Scientist: The target is holo-[acyl-carrier-protein] synthase from a Bacillota bacterium. The site combines an exposed strand edge, greasy side chains and scattered charges. How can a minibinder satisfy the backbone and cover the hydrophobic surface without stranding a charge?

The target sequence is MKIGCDIVDLRRLQLDNDVFVRGVLSQKEREIFVLRNDKRSFLGGRFAAKEAFLKALGSGLSGARMNEIEISYLEGGQPILIYQRKEYQVSISHDGDYAIAIVII

The starting binder is DNAYAETRSLTMEVTEDRIELTAAKRDDDGDEEESEVMSVPKSDITDEDAFIDAVAKKISKILGIPKSILRLALKLMMKAAR

Colleague: It begins by pairing its first strand with the target's, from Met1 to Ile7, and laying its second helix across the target's sheet. All structures and binding outcomes here are computed estimates, and none has been measured. Mutated residues are always the binder's, and the partners they touch are the target's.

Scientist: The first round puts methionine in place of Leu10, which pairs backbones with target Cys5, and isoleucine in place of Leu72, which rests on Asp95 and Ile100. What happens?

Colleague: Predicted affinity increases, and this becomes the reference. Met10 keeps the pairing and adds side-chain contact with Cys5, while Ile72 keeps the same partners. Flexible methionine may fit better beside the strand, though either mutation could be responsible.

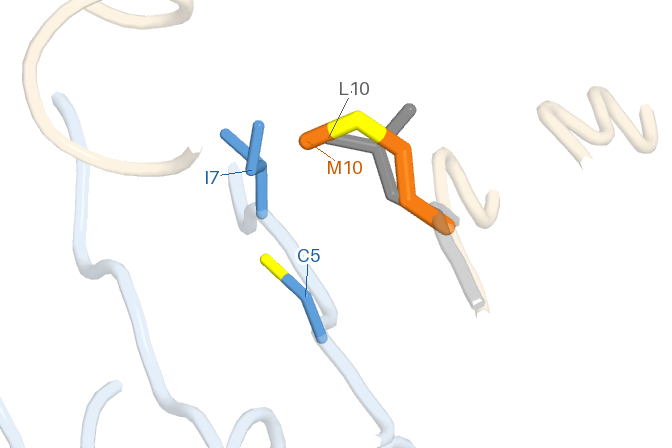
Methionine in place of Leu10 near target Cys5 and Ile7, with the old side chain gray, the new one orange and target residues blue. Each close-up shows one of several predicted models, with close polar atoms joined by dashes; the description keeps to bonds found in a majority of the models.

Scientist: What about leucine in place of Arg8, whose backbone bonds to target Ile7, and valine in place of Ala80, which touches Ile3 and Ile104?

Colleague: That ranks lower. Leu8 keeps the bond and Val80 also reaches Met1, but binder Ile65 leaves Ile7 and Tyr98. The binder may be sitting differently.

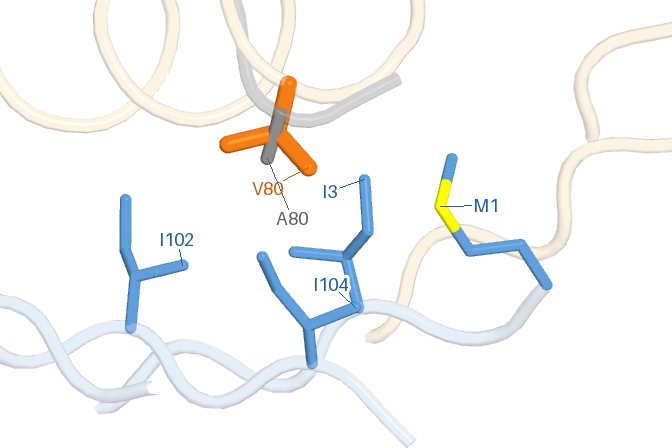
Valine in place of Ala80, with target Met1, Ile3, Ile102 and Ile104.

Scientist: Take serine in place of Met10, which lies against target Cys5, and tyrosine in place of Glu33, a third-strand residue salt-bridged to Lys55.

Colleague: The modelled interface deteriorates sharply. Ser10 keeps only the backbone bond, and Tyr33 finds no lasting partner. Losing nonpolar cover and losing the charge pair could both matter.

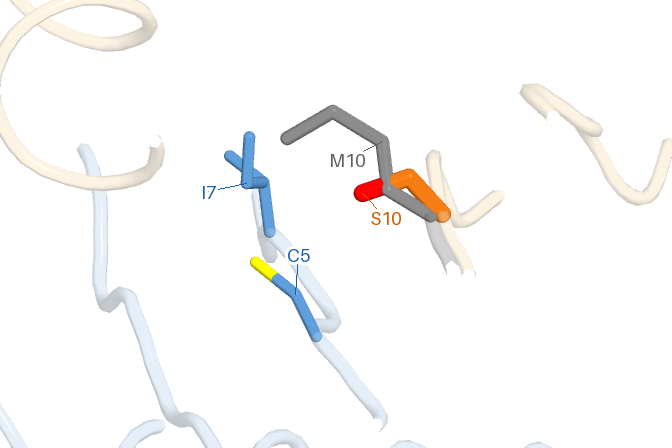
Serine in place of Met10, with target Cys5 and Ile7.

Scientist: And arginine in place of that same Met10, with tyrosine in place of Ile65, a loop residue touching target Ile7 and Tyr98?

Colleague: The design ranks far lower. Arg10 touches Cys5 and Ile7 and forms a salt bridge with Asp6, and Tyr65 hydrogen-bonds to Ile7's backbone. However, binder Arg8 loses its own bond to Ile7, so the new polar contacts may come at the expense of strand pairing.

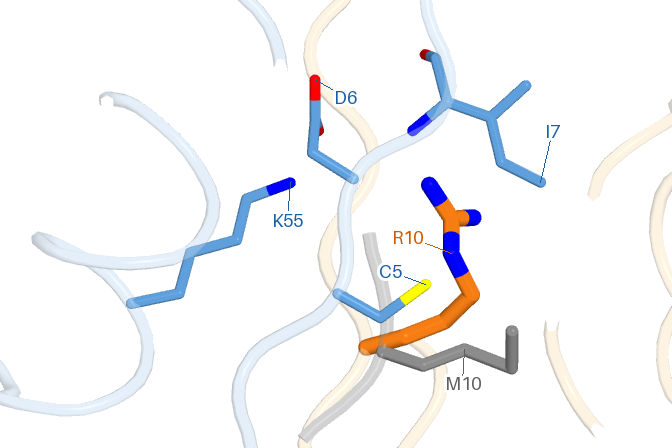
Arginine in place of Met10, with target Cys5, Asp6, Ile7 and Lys55.

Scientist: Helix residue Ala73 only grazes target Cys5, Ile7 and Ile100. How does leucine in its place fare, with phenylalanine in place of Ile65, beside Ile7 and Tyr98?

Colleague: The pair is predicted to diminish binding. Leu73 engages those residues more fully and Phe65 keeps its partners, but binder Pro66 loses Tyr98, and binder Ile69 loses Ile7 and Asp95. The added bulk may prop the helix away from the sheet.

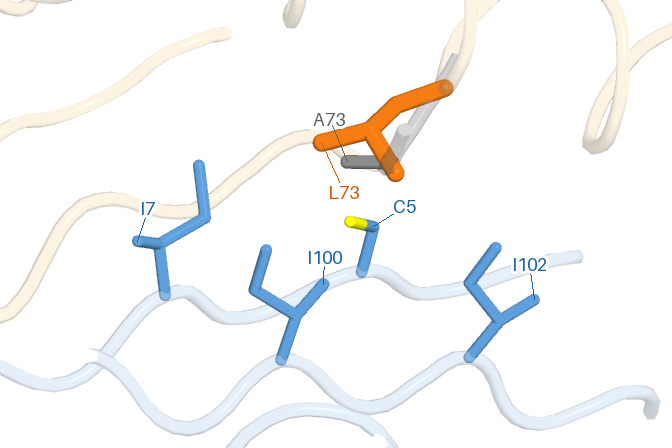
Leucine in place of Ala73, with target Cys5, Ile7, Ile100 and Ile102.

Scientist: In the opening loop, what of threonine in place of Asn2, which touches target Phe20, and aspartate in place of Glu6, which lies against Arg12 in a salt bridge?

Colleague: The ranking is essentially unchanged. Thr2 has no consistent partner, while the shorter Asp6 keeps the salt bridge. The Phe20 contact from position 2 seems dispensable.

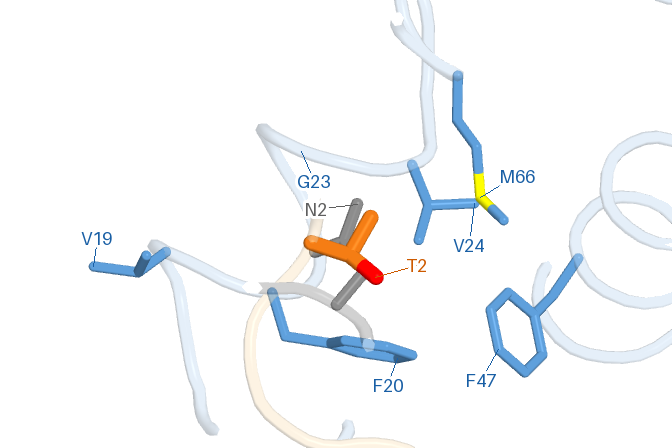
Threonine in place of Asn2, with target residues including Val19, Phe20 and Phe47.

Scientist: Next is phenylalanine in place of Val14, backbone-bonded to target Met1, and tryptophan in place of Ala73, with its light touch on Cys5, Ile7 and Ile100.

Colleague: The modelled interaction gets much weaker. Phe14 touches Met1 and Ile3 but loses the backbone bond. Trp73 meets Cys5, Ile100 and Ile102, while binder Met12 loses side-chain contact with Ile3 and binder Ile69 leaves Ile7. The rings probably crowd their neighbours.

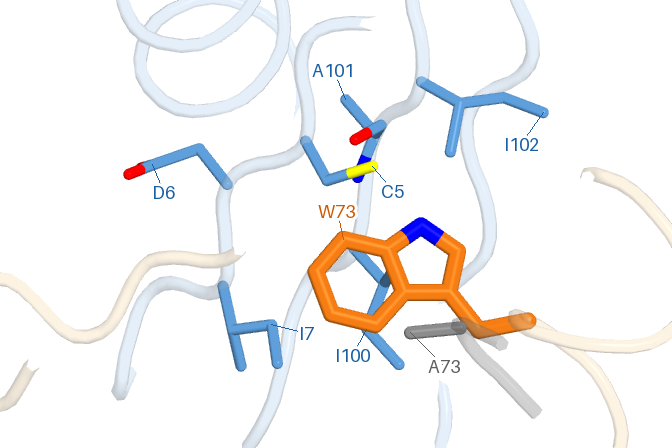
Tryptophan in place of Ala73, with target residues including Cys5, Ile7, Ile100 and Ile102.

Scientist: Consider tryptophan in place of Val14, opposite target Met1, and arginine in place of Ile69, which sits among Ile7, Asp95, Tyr98 and Ile100.

Colleague: Predicted affinity decreases steeply. Trp14 keeps the backbone bond, but binder Met12 again slips off Ile3. Arg69 gains a salt bridge with Asp95 and gives up Ile7 and Ile100. A charge pair is probably poor compensation for that hydrophobic contact.

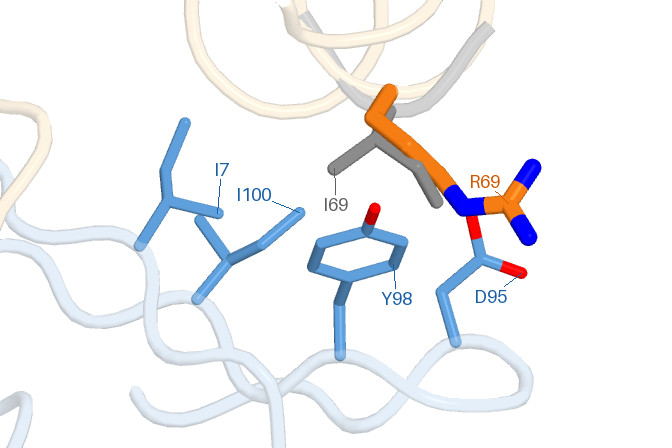
Arginine in place of Ile69, with target Ile7, Asp95, Tyr98 and Ile100.

Scientist: How about lysine in place of Ala73, close to target Cys5, Ile7 and Ile100, and tyrosine in place of Ala80, over Ile3 and Ile104?

Colleague: It ranks much lower. Lys73 touches only Ile100, and Tyr80 trades Ile3 for Ile102. Binder Arg8 loses its backbone bond, and binder Glu6 leaves Arg12 for the like-charged Asp6 and Glu51. Large side chains under the helix may displace the whole binder.

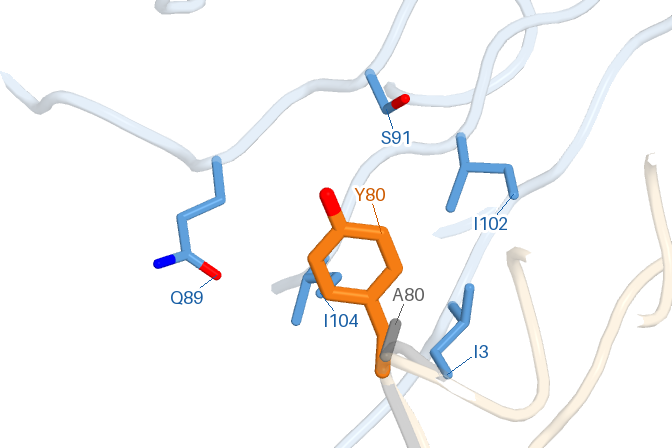
Tyrosine in place of Ala80, with target residues including Ile3, Ile102 and Ile104.

Scientist: Binder Met12 meets target Ile3 through both backbone and side chain. What follows from asparagine in its place, with valine in place of Ala80, beside Ile3 and Ile104?

Colleague: The modelled interface deteriorates greatly. Asn12 keeps only the backbone bond, Val80 adds Met1, and binder Val14 unpairs from Met1. Val80 also appeared in a milder loss, which suggests that position 12 needs its nonpolar side chain.

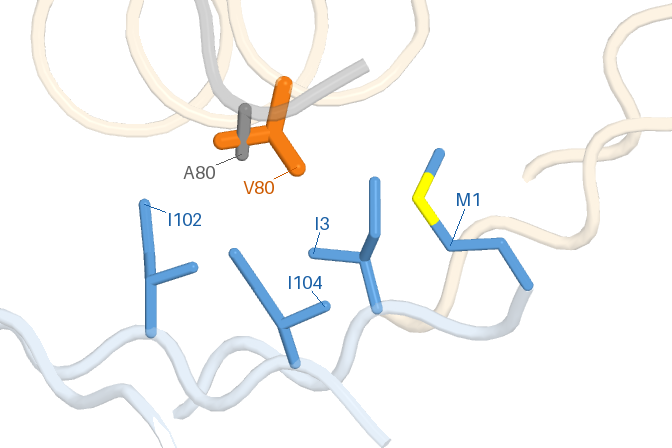
Valine in place of Ala80, with target Met1, Ile3, Ile102 and Ile104.

Scientist: Suppose we have leucine in place of Arg8, paired with target Ile7, and methionine in place of Ile69, amid Ile7, Asp95, Tyr98 and Ile100.

Colleague: The modelled interaction gets weaker. Leu8 keeps the pairing and adds side-chain contact with Ile7, but Met69 and binder Ile65 both lose that residue. Branched isoleucine may fill the space at 69 better, though Leu8 could share the blame.

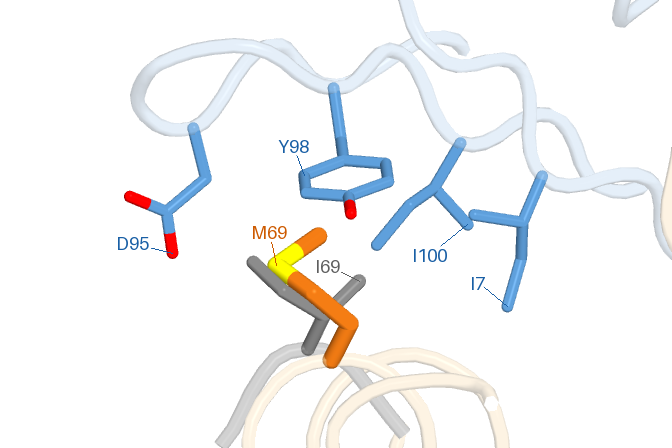
Methionine in place of Ile69, with target Ile7, Asp95, Tyr98 and Ile100.

Scientist: What about threonine in place of Asn2, next to target Phe20, and isoleucine in place of Val14, paired with Met1?

Colleague: Predicted affinity holds about level, so the reference stays. Thr2 makes a backbone hydrogen bond with Asn17, and Ile14 keeps its pairing while touching Met1 and Ile3. Another branched, strand-friendly residue appears acceptable at 14.

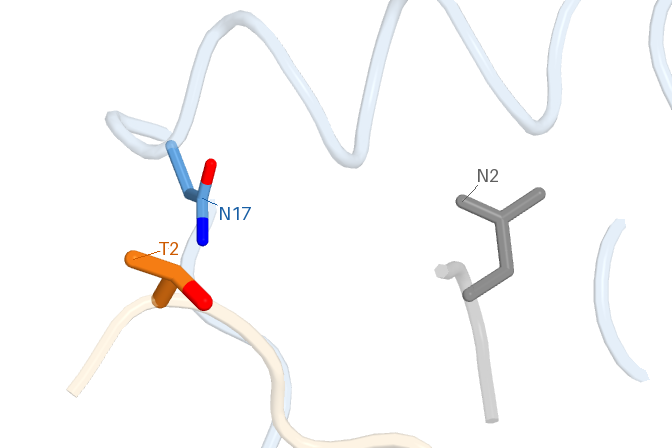
Threonine in place of Asn2 near target Asn17, with the old binder overlaid on the new pose.

Scientist: Along the first strand, take asparagine in place of Ser9, which touches target Asp6 and Lys55, and serine in place of Val14, opposite Met1.

Colleague: This ranks lower. Asn9 keeps Lys55 but loses Asp6, and Ser14 retains the backbone bond. The contacts explain little, although both new residues generally favor strands less than those they replace.

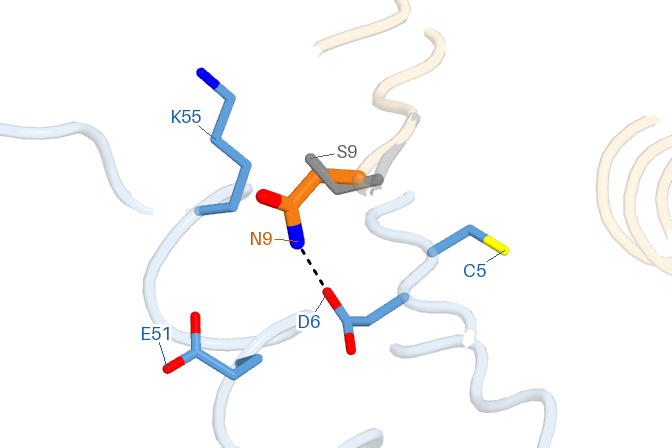
Asparagine in place of Ser9, with target Cys5, Asp6, Glu51 and Lys55.

Scientist: Loop residue Ala5 has no regular partner, and Glu6 is salt-bridged to target Arg12. What does methionine in place of Ala5 do, with glutamine in place of Glu6?

Colleague: The change is predicted to boost binding and becomes the new reference. Met5 nestles against Arg12, Leu13, Phe20 and Phe47, and Gln6 holds Arg12 by a hydrogen bond. Binder Thr7 gains Phe47 and Glu51, and binder Arg26 forms a salt bridge with Glu51. Filling that largely hydrophobic patch is the likely benefit, though Met5 is never seen without a change at position 6 from glutamate.

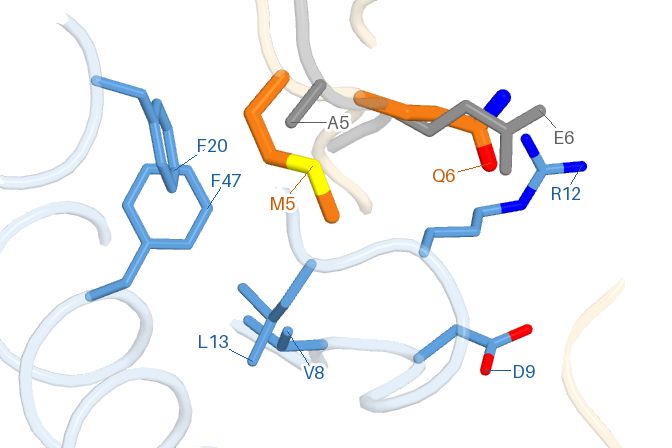
Methionine in place of Ala5 and glutamine in place of Glu6, with target residues including Arg12, Leu13, Phe20 and Phe47.

Scientist: Now proline in place of Gln6, hydrogen-bonded to target Arg12, and lysine in place of Ser68, a helix residue with no persistent contact?

Colleague: The ranking hardly moves, and neither is kept. Pro6 only brushes Arg12, while Lys68 forms a salt bridge with Asp95. Either the glutamine's bond matters little or the new charge pair offsets its loss.

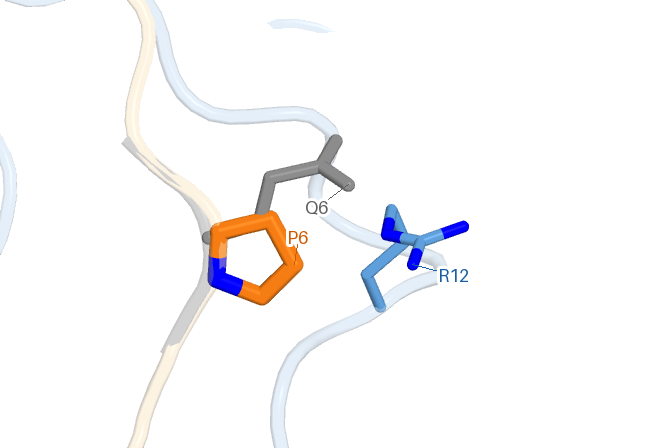
Proline in place of Gln6, with target Arg12.

Scientist: And proline in place of Gln6, beside target Arg12, with asparagine in place of Arg8, backbone-bonded to Ile7?

Colleague: Predicted affinity decreases. Pro6 bonds to Arg12 through its backbone, but Asn8 loses the strand pairing, and binder Thr7 and Arg26 leave Glu51. Since proline was tolerated alongside Lys68, fraying at position 8 is the likelier cause.

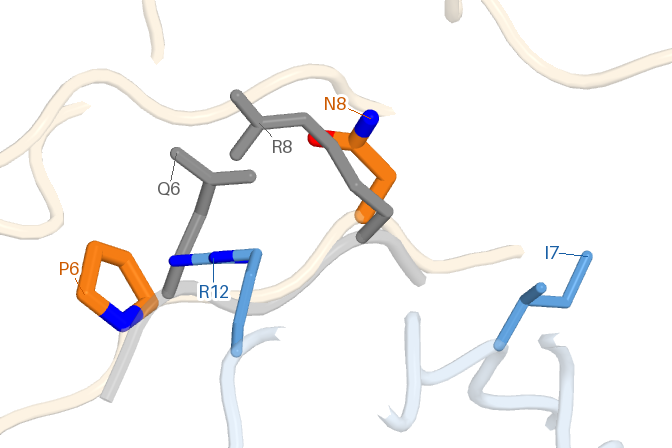
Asparagine in place of Arg8 and proline in place of Gln6, with target Ile7 and Arg12.

Scientist: What of histidine in place of Asp1, which skims target Val19, and arginine in place of Glu34, salt-bridged from the third strand to Lys55?

Colleague: The modelled interface is about as good as before, so the reference stands. Neither new residue has a stable partner. That salt bridge apparently contributes little, perhaps because water competes for it.

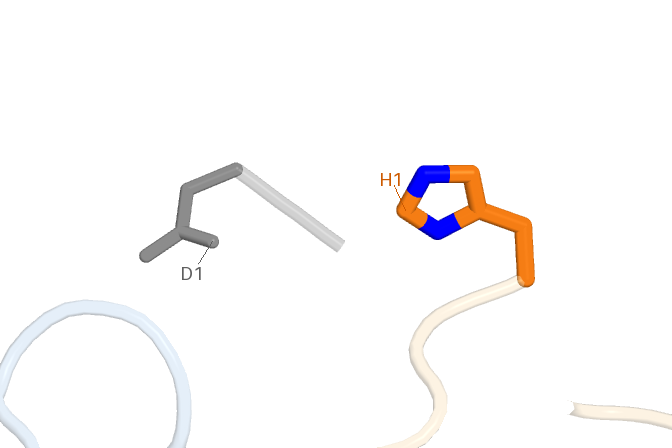
Histidine in place of Asp1, with the old binder overlaid on the new pose and no target residue near enough to draw.

Scientist: Take leucine in place of Arg8, paired with target Ile7, and isoleucine in place of Ala80, against Ile3 and Ile104.

Colleague: The modelled interaction gets weaker. Leu8 keeps its bond and Ile80 adds Met1. Binder Ile65 loses Tyr98, but that also happens in neutral rounds, so the contacts give no clear reason.

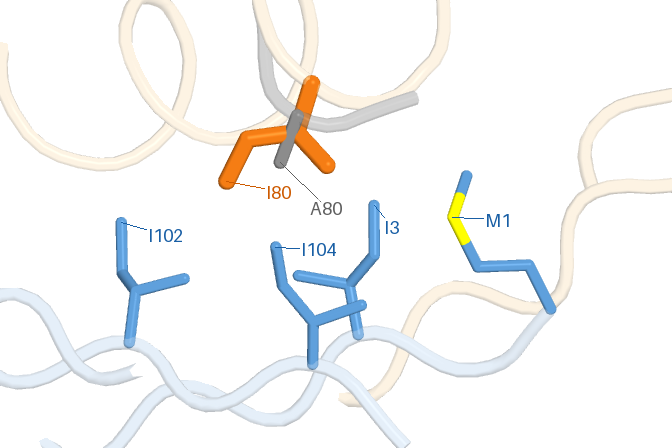
Isoleucine in place of Ala80, with target Met1, Ile3, Ile102 and Ile104.

Scientist: Which design comes out best overall?

Colleague: The one carrying Met5, Gln6, Met10 and Ile72. It ranks far higher than the start, and its interface is predicted with confidence.

Its sequence is DNAYMQTRSMTMEVTEDRIELTAAKRDDDGDEEESEVMSVPKSDITDEDAFIDAVAKKISKILGIPKSILRIALKLMMKAAR

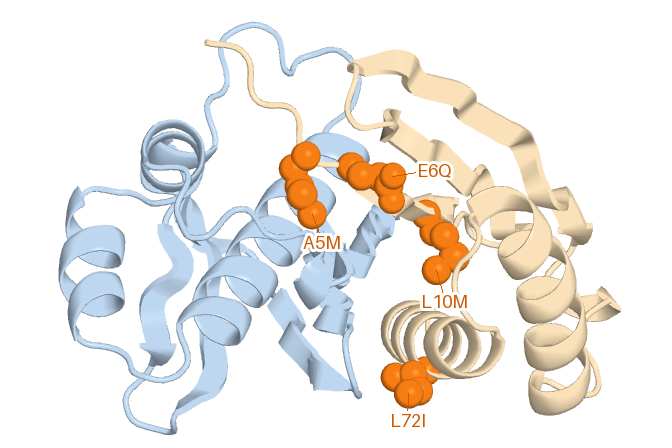
The final complex, with the target pale blue, the binder pale orange and side chains that differ from the start as orange spheres.

Scientist: So what does this target want from a binder?

Colleague: The predictions favor an unbroken strand pairing, from binder positions 8, 10, 12 and 14 to target Ile7, Cys5, Ile3 and Met1. They favor arginine at 8, methionine at 10 and 12, and valine or isoleucine at 14. Just before the strand, methionine at 5 suits the patch around target Phe20 and Phe47, while position 6 needs no charge.

Across the target's sheet, they favor isoleucine at binder positions 65, 69 and 72, supported by Leu76 and Met77, with small alanines at 73 and 80. The things to avoid are bulk at those alanines, aromatic rings at 14, polar replacements at 10, 12 and 69, and salt bridges that cost backbone pairing or hydrophobic contact. Because the mutations come in pairs, each of these preferences remains an inference.